# Mutating an antibody Fv against Small protein A (TmRNA-binding)

Target, Small protein A (TmRNA-binding): MRYLFMIVVMLFITGCSSMTKENYDKLHVGMTYTEVRDIFGKANHCDSFIGMRDCMWGDETQYIKIKFVDDKVMLTSSKGLK

Starting Fv, numbered sequentially along each chain: VH: QVQLVQSGAEVKKPGSSVKVSCKASGGSISDLALSWVRQAPGQGLEWMGWILPEYSATNYAQKFQGRVIITADESSNTAYMELNSLKSEDTAVYYCAKFFRDSSYSGGNYSDNALDIWGQGTMVTVSS VL: DIVLTQTPLSLPVSLGDQASISCRSSQSLVDDDIKAGVHWYLQKPGQSPKLLIYKNSIRFSGVPDRFSGSGSGTDFTLKISRVEAEDLGVYFCSQADYSHIVTFGAGTKLELK

Predicted starting complex, target first:
């Protein structure tokens, strides 16, 4: 009972995170910044330059990094996603 | 240090085209982001478009869409701006300039889209 | 497109005066994910523009500390604490951050009375 309840609570908490392998697999080249933001919410950090954005969600242990060129996804990488 | 050197002055007739060159030195053009800006005599600065040569990405001001073509040639380390269907109103000095990226200031949600290095300008005169 | 409105268009000064130039954007240059700002250029007669201030308030390398920039949102200001002869020319504000489109203010001519 208590062990099963703790498992359900843990799964519910992790199931609310947008930083999942399932959501990462939705990414493809050509997606707009707005489309990506609709999946993952506001990035923790973005560096921008004319025609480019380099954005990161998460932290050094669990992250998604996306380079946008002309507002379109060009490169993606991730770490620690479940 | 990157330098930008432009082609010489040109005199053109209405309805013709002009192609202004912008040769980079002190760095590869593929590492730059470049903008073309013009200035009619006694007037302000007018943006025409930018190019990211590494990605072959361009964006043009709506006013010039369909008349301007911005390209880059890595083998000659040179960018080009071609303006077609010239009119007398196109008489101006045409500048190429590079976008500055300040690596020491990476505050996330800020943009480093200032133009730090400008070519010397190319006078294009359109007259009958 | 974002319109930048500079005031005044002409600014007569005596050497040693303070000078203040305004740039107002038609839209806020701040959104949820990206803060943007203006850049300031000086164009002296017969020369290409030169970068003075970027991202509202950061002096470009080699720019004297008598130049300062401030502002946020829609209102931005360039100040010169003590005008020198080499400061005369046309000042432009610019933005390129929000819309991938570069726009310039119309310019402010700093000239002797």
């Amino acid at each position: 009972m208590r062990y099963l309840f703790m498992i359900v609570v843990m799964l519910f908490i992790t199931g609310c995170s947008s930083m999942t392998k399932e959501n990462y697999d939705k990414l493809h080249v050509g997606m707009t910044y707005t489309e990506v933001r609709d999946i993952f919410g506001k990035a923790n950090h973005c560096d921008s330059f004319i025609g480019m954005r380099d954005c990161m969600w998460g932290d050094e242990t669990q992250y998604i990094k996306i380079k946008f060129v002309d507002d379109k996804v060009m490169l993606t990488s991730s770490k620690g996603l479940k | 240090q990157v330098q930008l050197v432009q082609s010489g002055a040109e005199v053109k007739k209405p309805g013709s085209s002009v192609k202004v060159s912008c040769k980079a030195s002190g760095g590869s053009i593929s590492d730059l982001a470049l903008s073309w800006v013009r200035q009619a005599p006694g007037q302000g600065l007018e943006w025409m478009g930018w190019i990211l040569p590494e990605y072959s990405a361009t964006n043009y001001a709506q006013k010039f869409q369909g008349r301007v073509i911005i390209t880059a040639d890595e083998s000659s380390n040179t960018a080009y701006m071609e303006l077609n269907s010239l009119k007398s109103e196109d008489t101006a000095v045409y500048y190429c300039a590079k976008f500055f990226r300040d690596s020491s200031y990476s505050g996330g949600n800020y943009s480093d889209n200032a133009l730090d290095i400008w070519g010397q300008g190319t006078m294009v005169t359109v007259s009958s | 497109d974002i319109v930048l409105t500079q005031t005044p268009l002409s600014l007569p000064v005596s050497l040693g005066d303070q000078a203040s130039i305004s740039c107002r954007s038609s839209q806020s240059l701040v959104d949820d994910d990206i803060k943007a700002g203006v850049h300031w250029y000086l164009q002296k007669p017969g020369q290409s523009p030169k970068l003075l201030i970027y991202k509202n308030s950061i002096r470009f390398s080699g720019v004297p500390d008598r130049f300062s920039g401030s502002g946020s949102g829609t209102d931005f200001t360039l100040k010169i604490s003590r005008v020198e002869a080499e400061d005369l020319g046309v000042y432009f504000c610019s933005q390129a951050d929000y819309s991938h489109i570069v726009t310039f203010g119309a310019g402010t001519k700093l000239e002797l009375k």

All structures and binding outcomes here were computed predictions, not measurements.

## Trial 1: VH F99H

VH F99H was predicted to help binding. This CDR-H3 position rested against target F49 and I50 with either ring, so its own contacts did not explain the gain. A backbone hydrogen bond appeared between VH Y110 and target S48, suggesting that the smaller, more polar histidine let the loop settle differently. The variant became the running best.

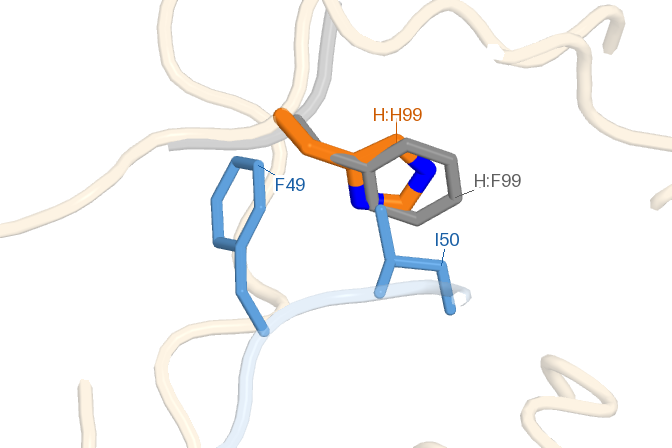
VH F99H is shown with the old side chain in gray, the new one in orange, and target F49 and I50 in blue. Only one of the repeated predictions is pictured each time, with dashes for its possible hydrogen bonds; the text follows the consensus of the predictions, so the two can differ.

## Trial 2: VH S111I and VL K35Y/H100D

The form carrying VH S111I and VL K35Y/H100D gripped the target more tightly in the model and became the running best. In CDR-H3, VH S111 had only grazed target S48, whereas isoleucine packed against target S48, F49 and R53. In CDR-L3, VL D100 kept histidine's packing and hydrogen bond at the target G51 backbone, reached target I50, and formed a salt bridge with target R53. VL position 35 made no lasting contact before or after.

Hydrogen bonds from VH N109 and Y110 to the target backbone were lost. The new packing and charge pairing plausibly outweighed them, but this trial could not apportion the credit.

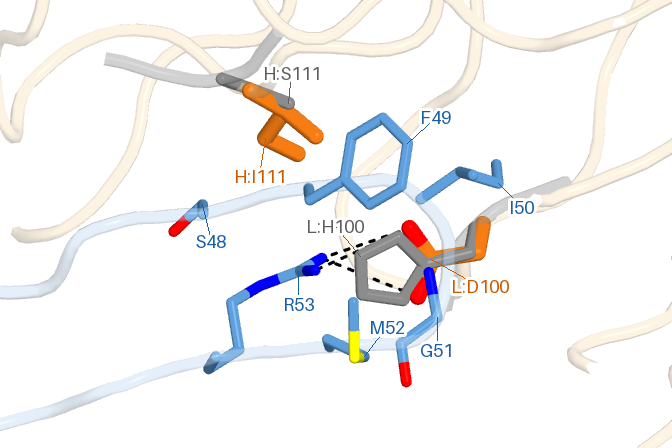
VL H100D and VH S111I are shown with target residues S48 through R53.

## Trial 3: VH D112P

The VH D112P variant was predicted to bind far worse than the running best. VH D112, in CDR-H3, had made backbone-to-backbone hydrogen bonds with target S48 and I50 and leaned on target F49. Proline merely brushed F49, and a new backbone bond from VH I111 to target S48 did not compensate. Proline lacks an amide hydrogen and restricts the backbone, so it probably disturbed the loop shape needed for this pairing.

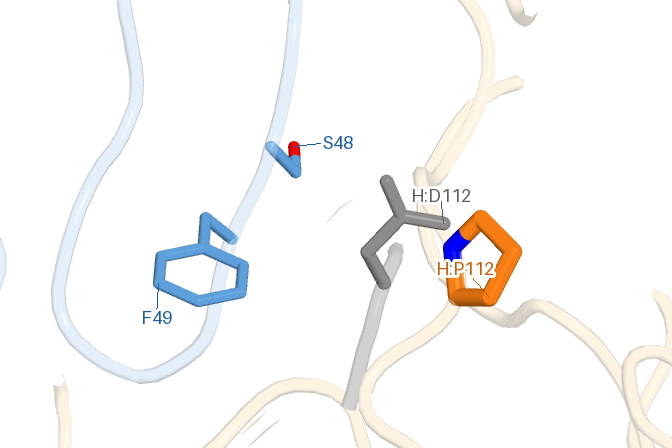
VH D112P is shown beside target S48 and F49.

## Trial 4: VH D112F

VH D112F was predicted to hurt binding severely. The complex could not be modelled reliably, leaving no new contacts to interpret. Phenylalanine keeps its amide hydrogen, so that alone was apparently not enough. The small, polar aspartate may have supported a loop shape that neither replacement could.

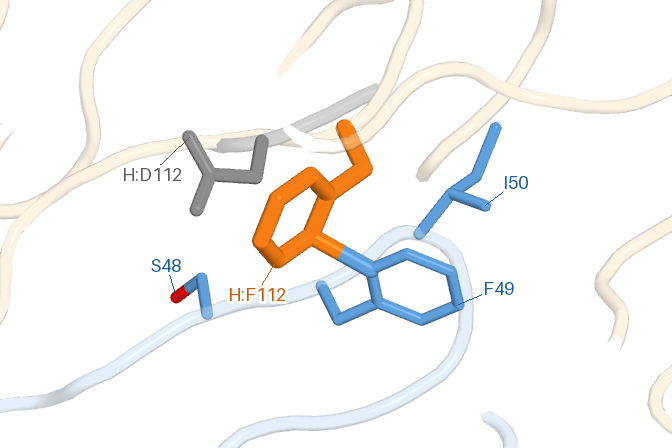
VH D112F is shown with target S48, F49 and I50.

## Trial 5: VH I111S

The VH I111S form held the target less tightly in the prediction. Serine kept contact with target S48 but lost F49 and R53, and a backbone hydrogen bond between VL Y98 and target R53 also disappeared. This reversal isolated one mutation from trial 2 and suggested that isoleucine's larger nonpolar surface was useful, so VH I111 stayed.

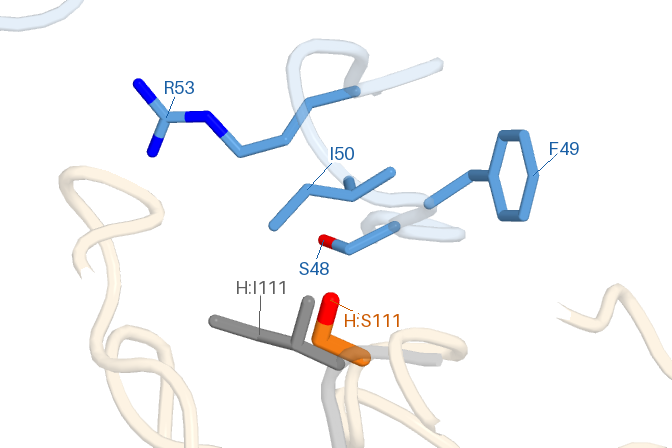
VH I111S is shown with target S48, F49, I50 and R53.

## Trial 6: VL I34F

With VL I34F, predicted binding was better, and the variant became the running best. In CDR-L1, isoleucine had only skimmed target S48 and R53, while phenylalanine lay against target Y33, C46 and R53. Neighbouring VL D33 gained packing with target Y33 and a salt bridge to target R37, although VL D32 lost its salt bridge to target K42. The broad ring probably covered a surface beyond isoleucine's reach.

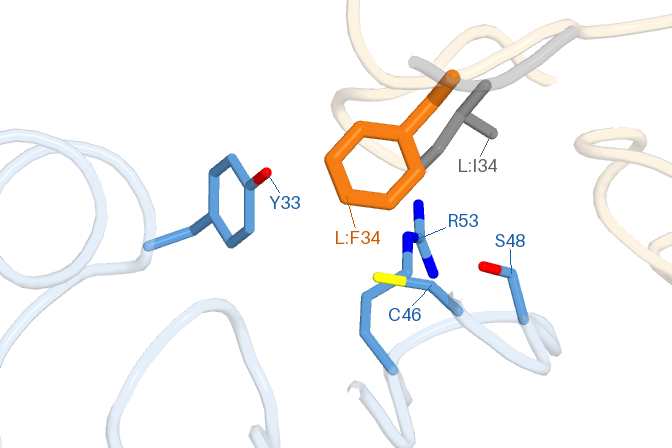
VL I34F is shown among target Y33, C46, S48 and R53.

## Trial 7: VL D33R

VL D33R appeared to hurt binding in the model. The aspartate had hydrogen-bonded to target Y33 and paired with target R37. Arginine still touched target Y33 but placed a positive charge near R37. VL F34 also lost its packing with target Y33 and C46, as did VH I111 with target R53. Repulsion likely unsettled the surrounding interface.

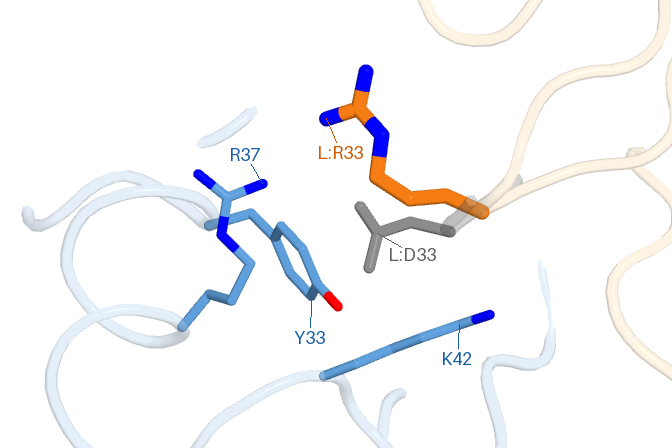
VL D33R is shown with target Y33, R37 and K42.

## Trial 8: VH H99I and VL D33G/D100R

The form with VH H99I and VL D33G/D100R was predicted to grip far less tightly, and no dependable binding arrangement emerged. The mutations replaced the histidine against target F49 and I50 and removed the acidic partners of target R37 and R53. An arginine facing R53 could have been repelled, but no single mutation could be blamed.

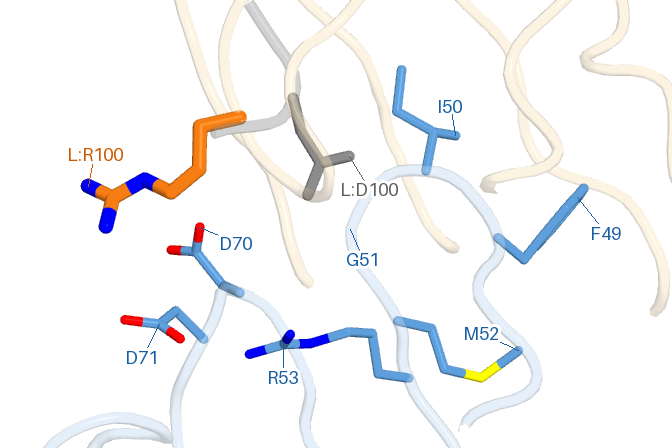
VL D100R is shown with target F49 through R53, D70 and D71.

## Trial 9: VH Y110R

For the VH Y110R variant, computed binding was worse than for the running best. Tyrosine and arginine alike made only glancing contact with target S48 from this CDR-H3 position, so the contacts did not explain the loss.

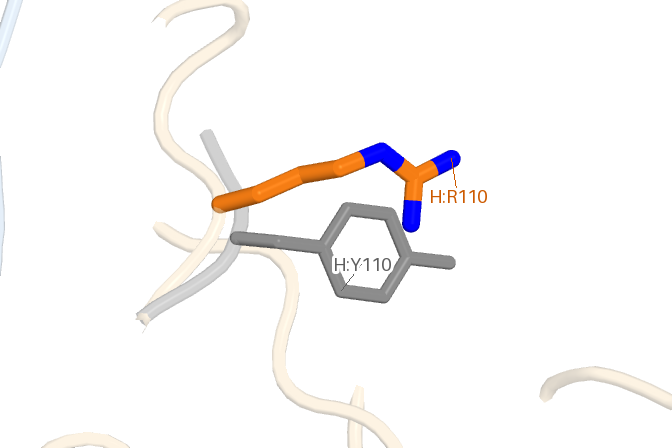
VH Y110R is shown with no target residue near enough to be drawn.

## Trial 10: VH I111S

VH I111S, now tried with VL F34 present, was again predicted to hurt binding. Serine once more kept target S48 and gave up F49 and R53. This time the salt bridge from VL D100 to target R53 was lost too. Taken together, the reversals suggested that isoleucine helped position target R53 for its VL partners.

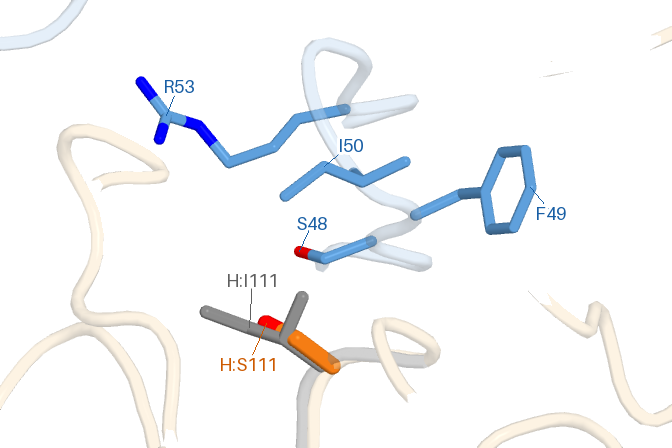
VH I111S is shown beside target S48, F49, I50 and R53.

## Trial 11: VL D100T

The VL D100T form had a far weaker predicted grip. Threonine made only faint contact with target I50, losing the hydrogen bond to target G51 and the salt bridge to target R53. VH I111 also came away from R53. A neutral, branched side chain seemed a poor substitute for the carboxylate.

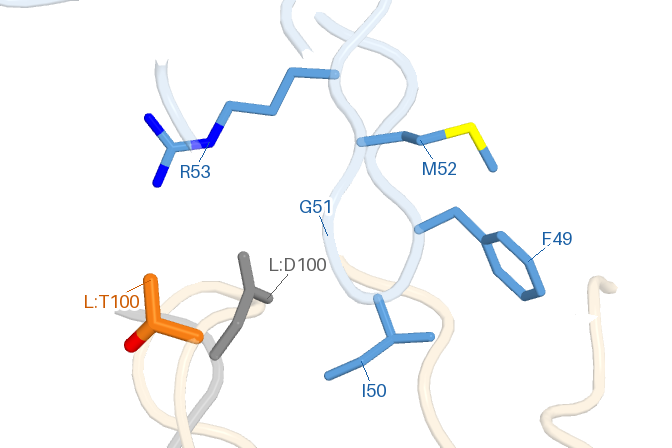
VL D100T is shown with target residues F49 through R53.

## Trial 12: VH Y55F/F100E and VL D100S

The variant combining VH Y55F/F100E with VL D100S bound far worse in the model. In CDR-H2, VH F55 kept tyrosine's contacts with target M52 and V69 but lost M74. VH position 100 scarcely met target F49 with either side chain. VL S100 still touched target I50 and hydrogen-bonded to target G51, but had no salt bridge.

Packing also vanished between VH L52 and target M52, and between VH I111 and target R53. The missing charge echoed trial 11, although the VH mutations may have contributed.

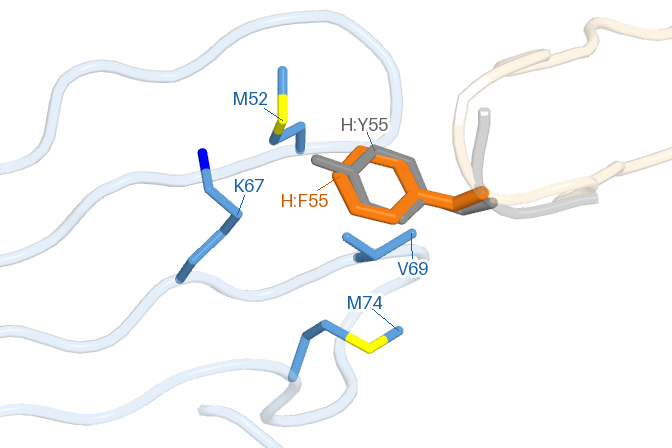
VH Y55F is shown with target M52, K67, V69 and M74.

## Trial 13: VL D100N

VL D100N was predicted to damage binding greatly. Asparagine preserved the hydrogen bond to the target G51 backbone but lost the packing against target I50 and G51 and the salt bridge to target R53. VH I111 again lost contact with R53. Because asparagine is close to aspartate in shape but neutral, this was the clearest sign that the negative charge mattered.

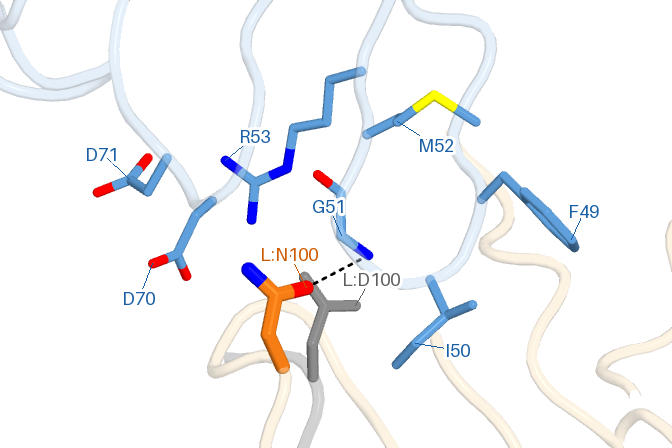
VL D100N is shown with target F49 through R53, D70 and D71.

## Trial 14: VH A57S/D112P and VL D100S

The form bearing VH A57S/D112P and VL D100S was expected to hold the target far less tightly, and its placement was uncertain. VH A57, in CDR-H2, had hardly touched target V69, whereas the aspartates had supplied backbone pairing and the salt bridge to target R53. VH D112P had been very harmful alone and might have sufficed here. The effect of VH A57S remained unknown.

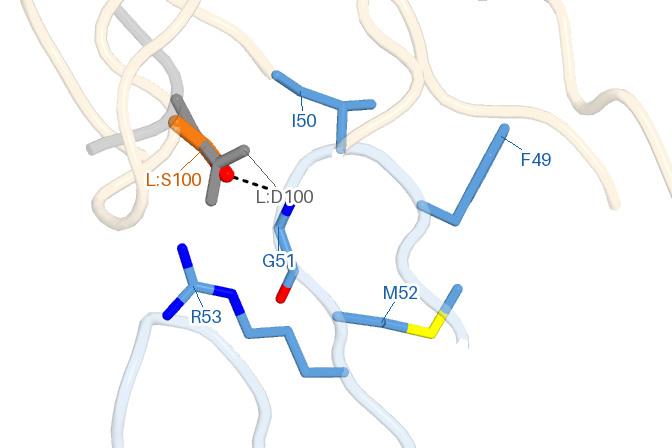
VL D100S is shown with target residues F49 through R53.

## Trial 15: VH W50M/H99V/S106K

The VH W50M/H99V/S106K variant was predicted to bind far worse, with no trustworthy model of the complex. In the running best, VH W50 of CDR-H2 covered target I50, G51 and D70, VH H99 met target F49 and I50, and VH S106 lightly touched target D47. Losing the rings around target I50 may have removed important support, but the mutations were not tested separately.

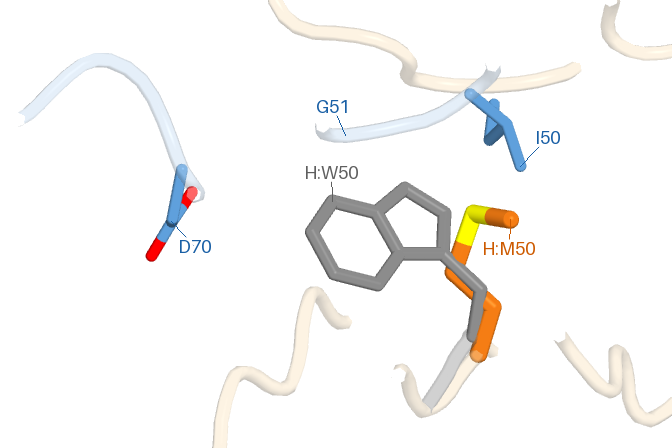
VH W50M is shown with target I50, G51 and D70, with the variant laid onto the earlier design's pose.

## The overall best design

The best design came from trial 6 and carried VH F99H/S111I and VL I34F/K35Y/H100D. It was predicted to bind far better than the start, with a confidently modelled interface.

Final sequence: VH: QVQLVQSGAEVKKPGSSVKVSCKASGGSISDLALSWVRQAPGQGLEWMGWILPEYSATNYAQKFQGRVIITADESSNTAYMELNSLKSEDTAVYYCAKHFRDSSYSGGNYIDNALDIWGQGTMVTVSS VL: DIVLTQTPLSLPVSLGDQASISCRSSQSLVDDDFYAGVHWYLQKPGQSPKLLIYKNSIRFSGVPDRFSGSGSGTDFTLKISRVEAEDLGVYFCSQADYSDIVTFGAGTKLELK

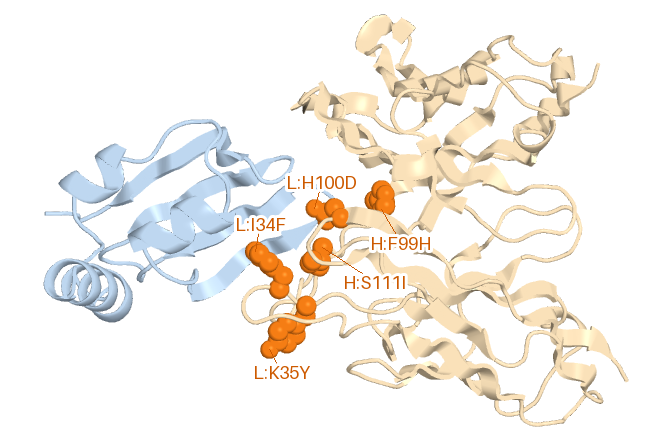
The whole final complex is shown with the target in pale blue, the binder in pale orange, and side chains that differ from the start as orange spheres.

## What this target wants from a binder

The predictions favored close coverage of target S48 through R53. That meant a sizeable nonpolar side chain at VH 111, aspartate at VH 112 with its backbone paired to the target's, histidine over phenylalanine at VH 99, and a negatively charged aspartate at VL 100 facing target R53. Around target Y33 and R37, they favored an aromatic ring at VL 34 and an acid at VL 33. VH W50, L52 and Y55 added packing and VH R101 paired with target D54, though none was tested alone.

The predictions argued against neutralizing VL D100, placing a positive charge near target R37, shrinking VH I111 to serine, putting arginine at VH 110, and putting proline or phenylalanine at VH 112.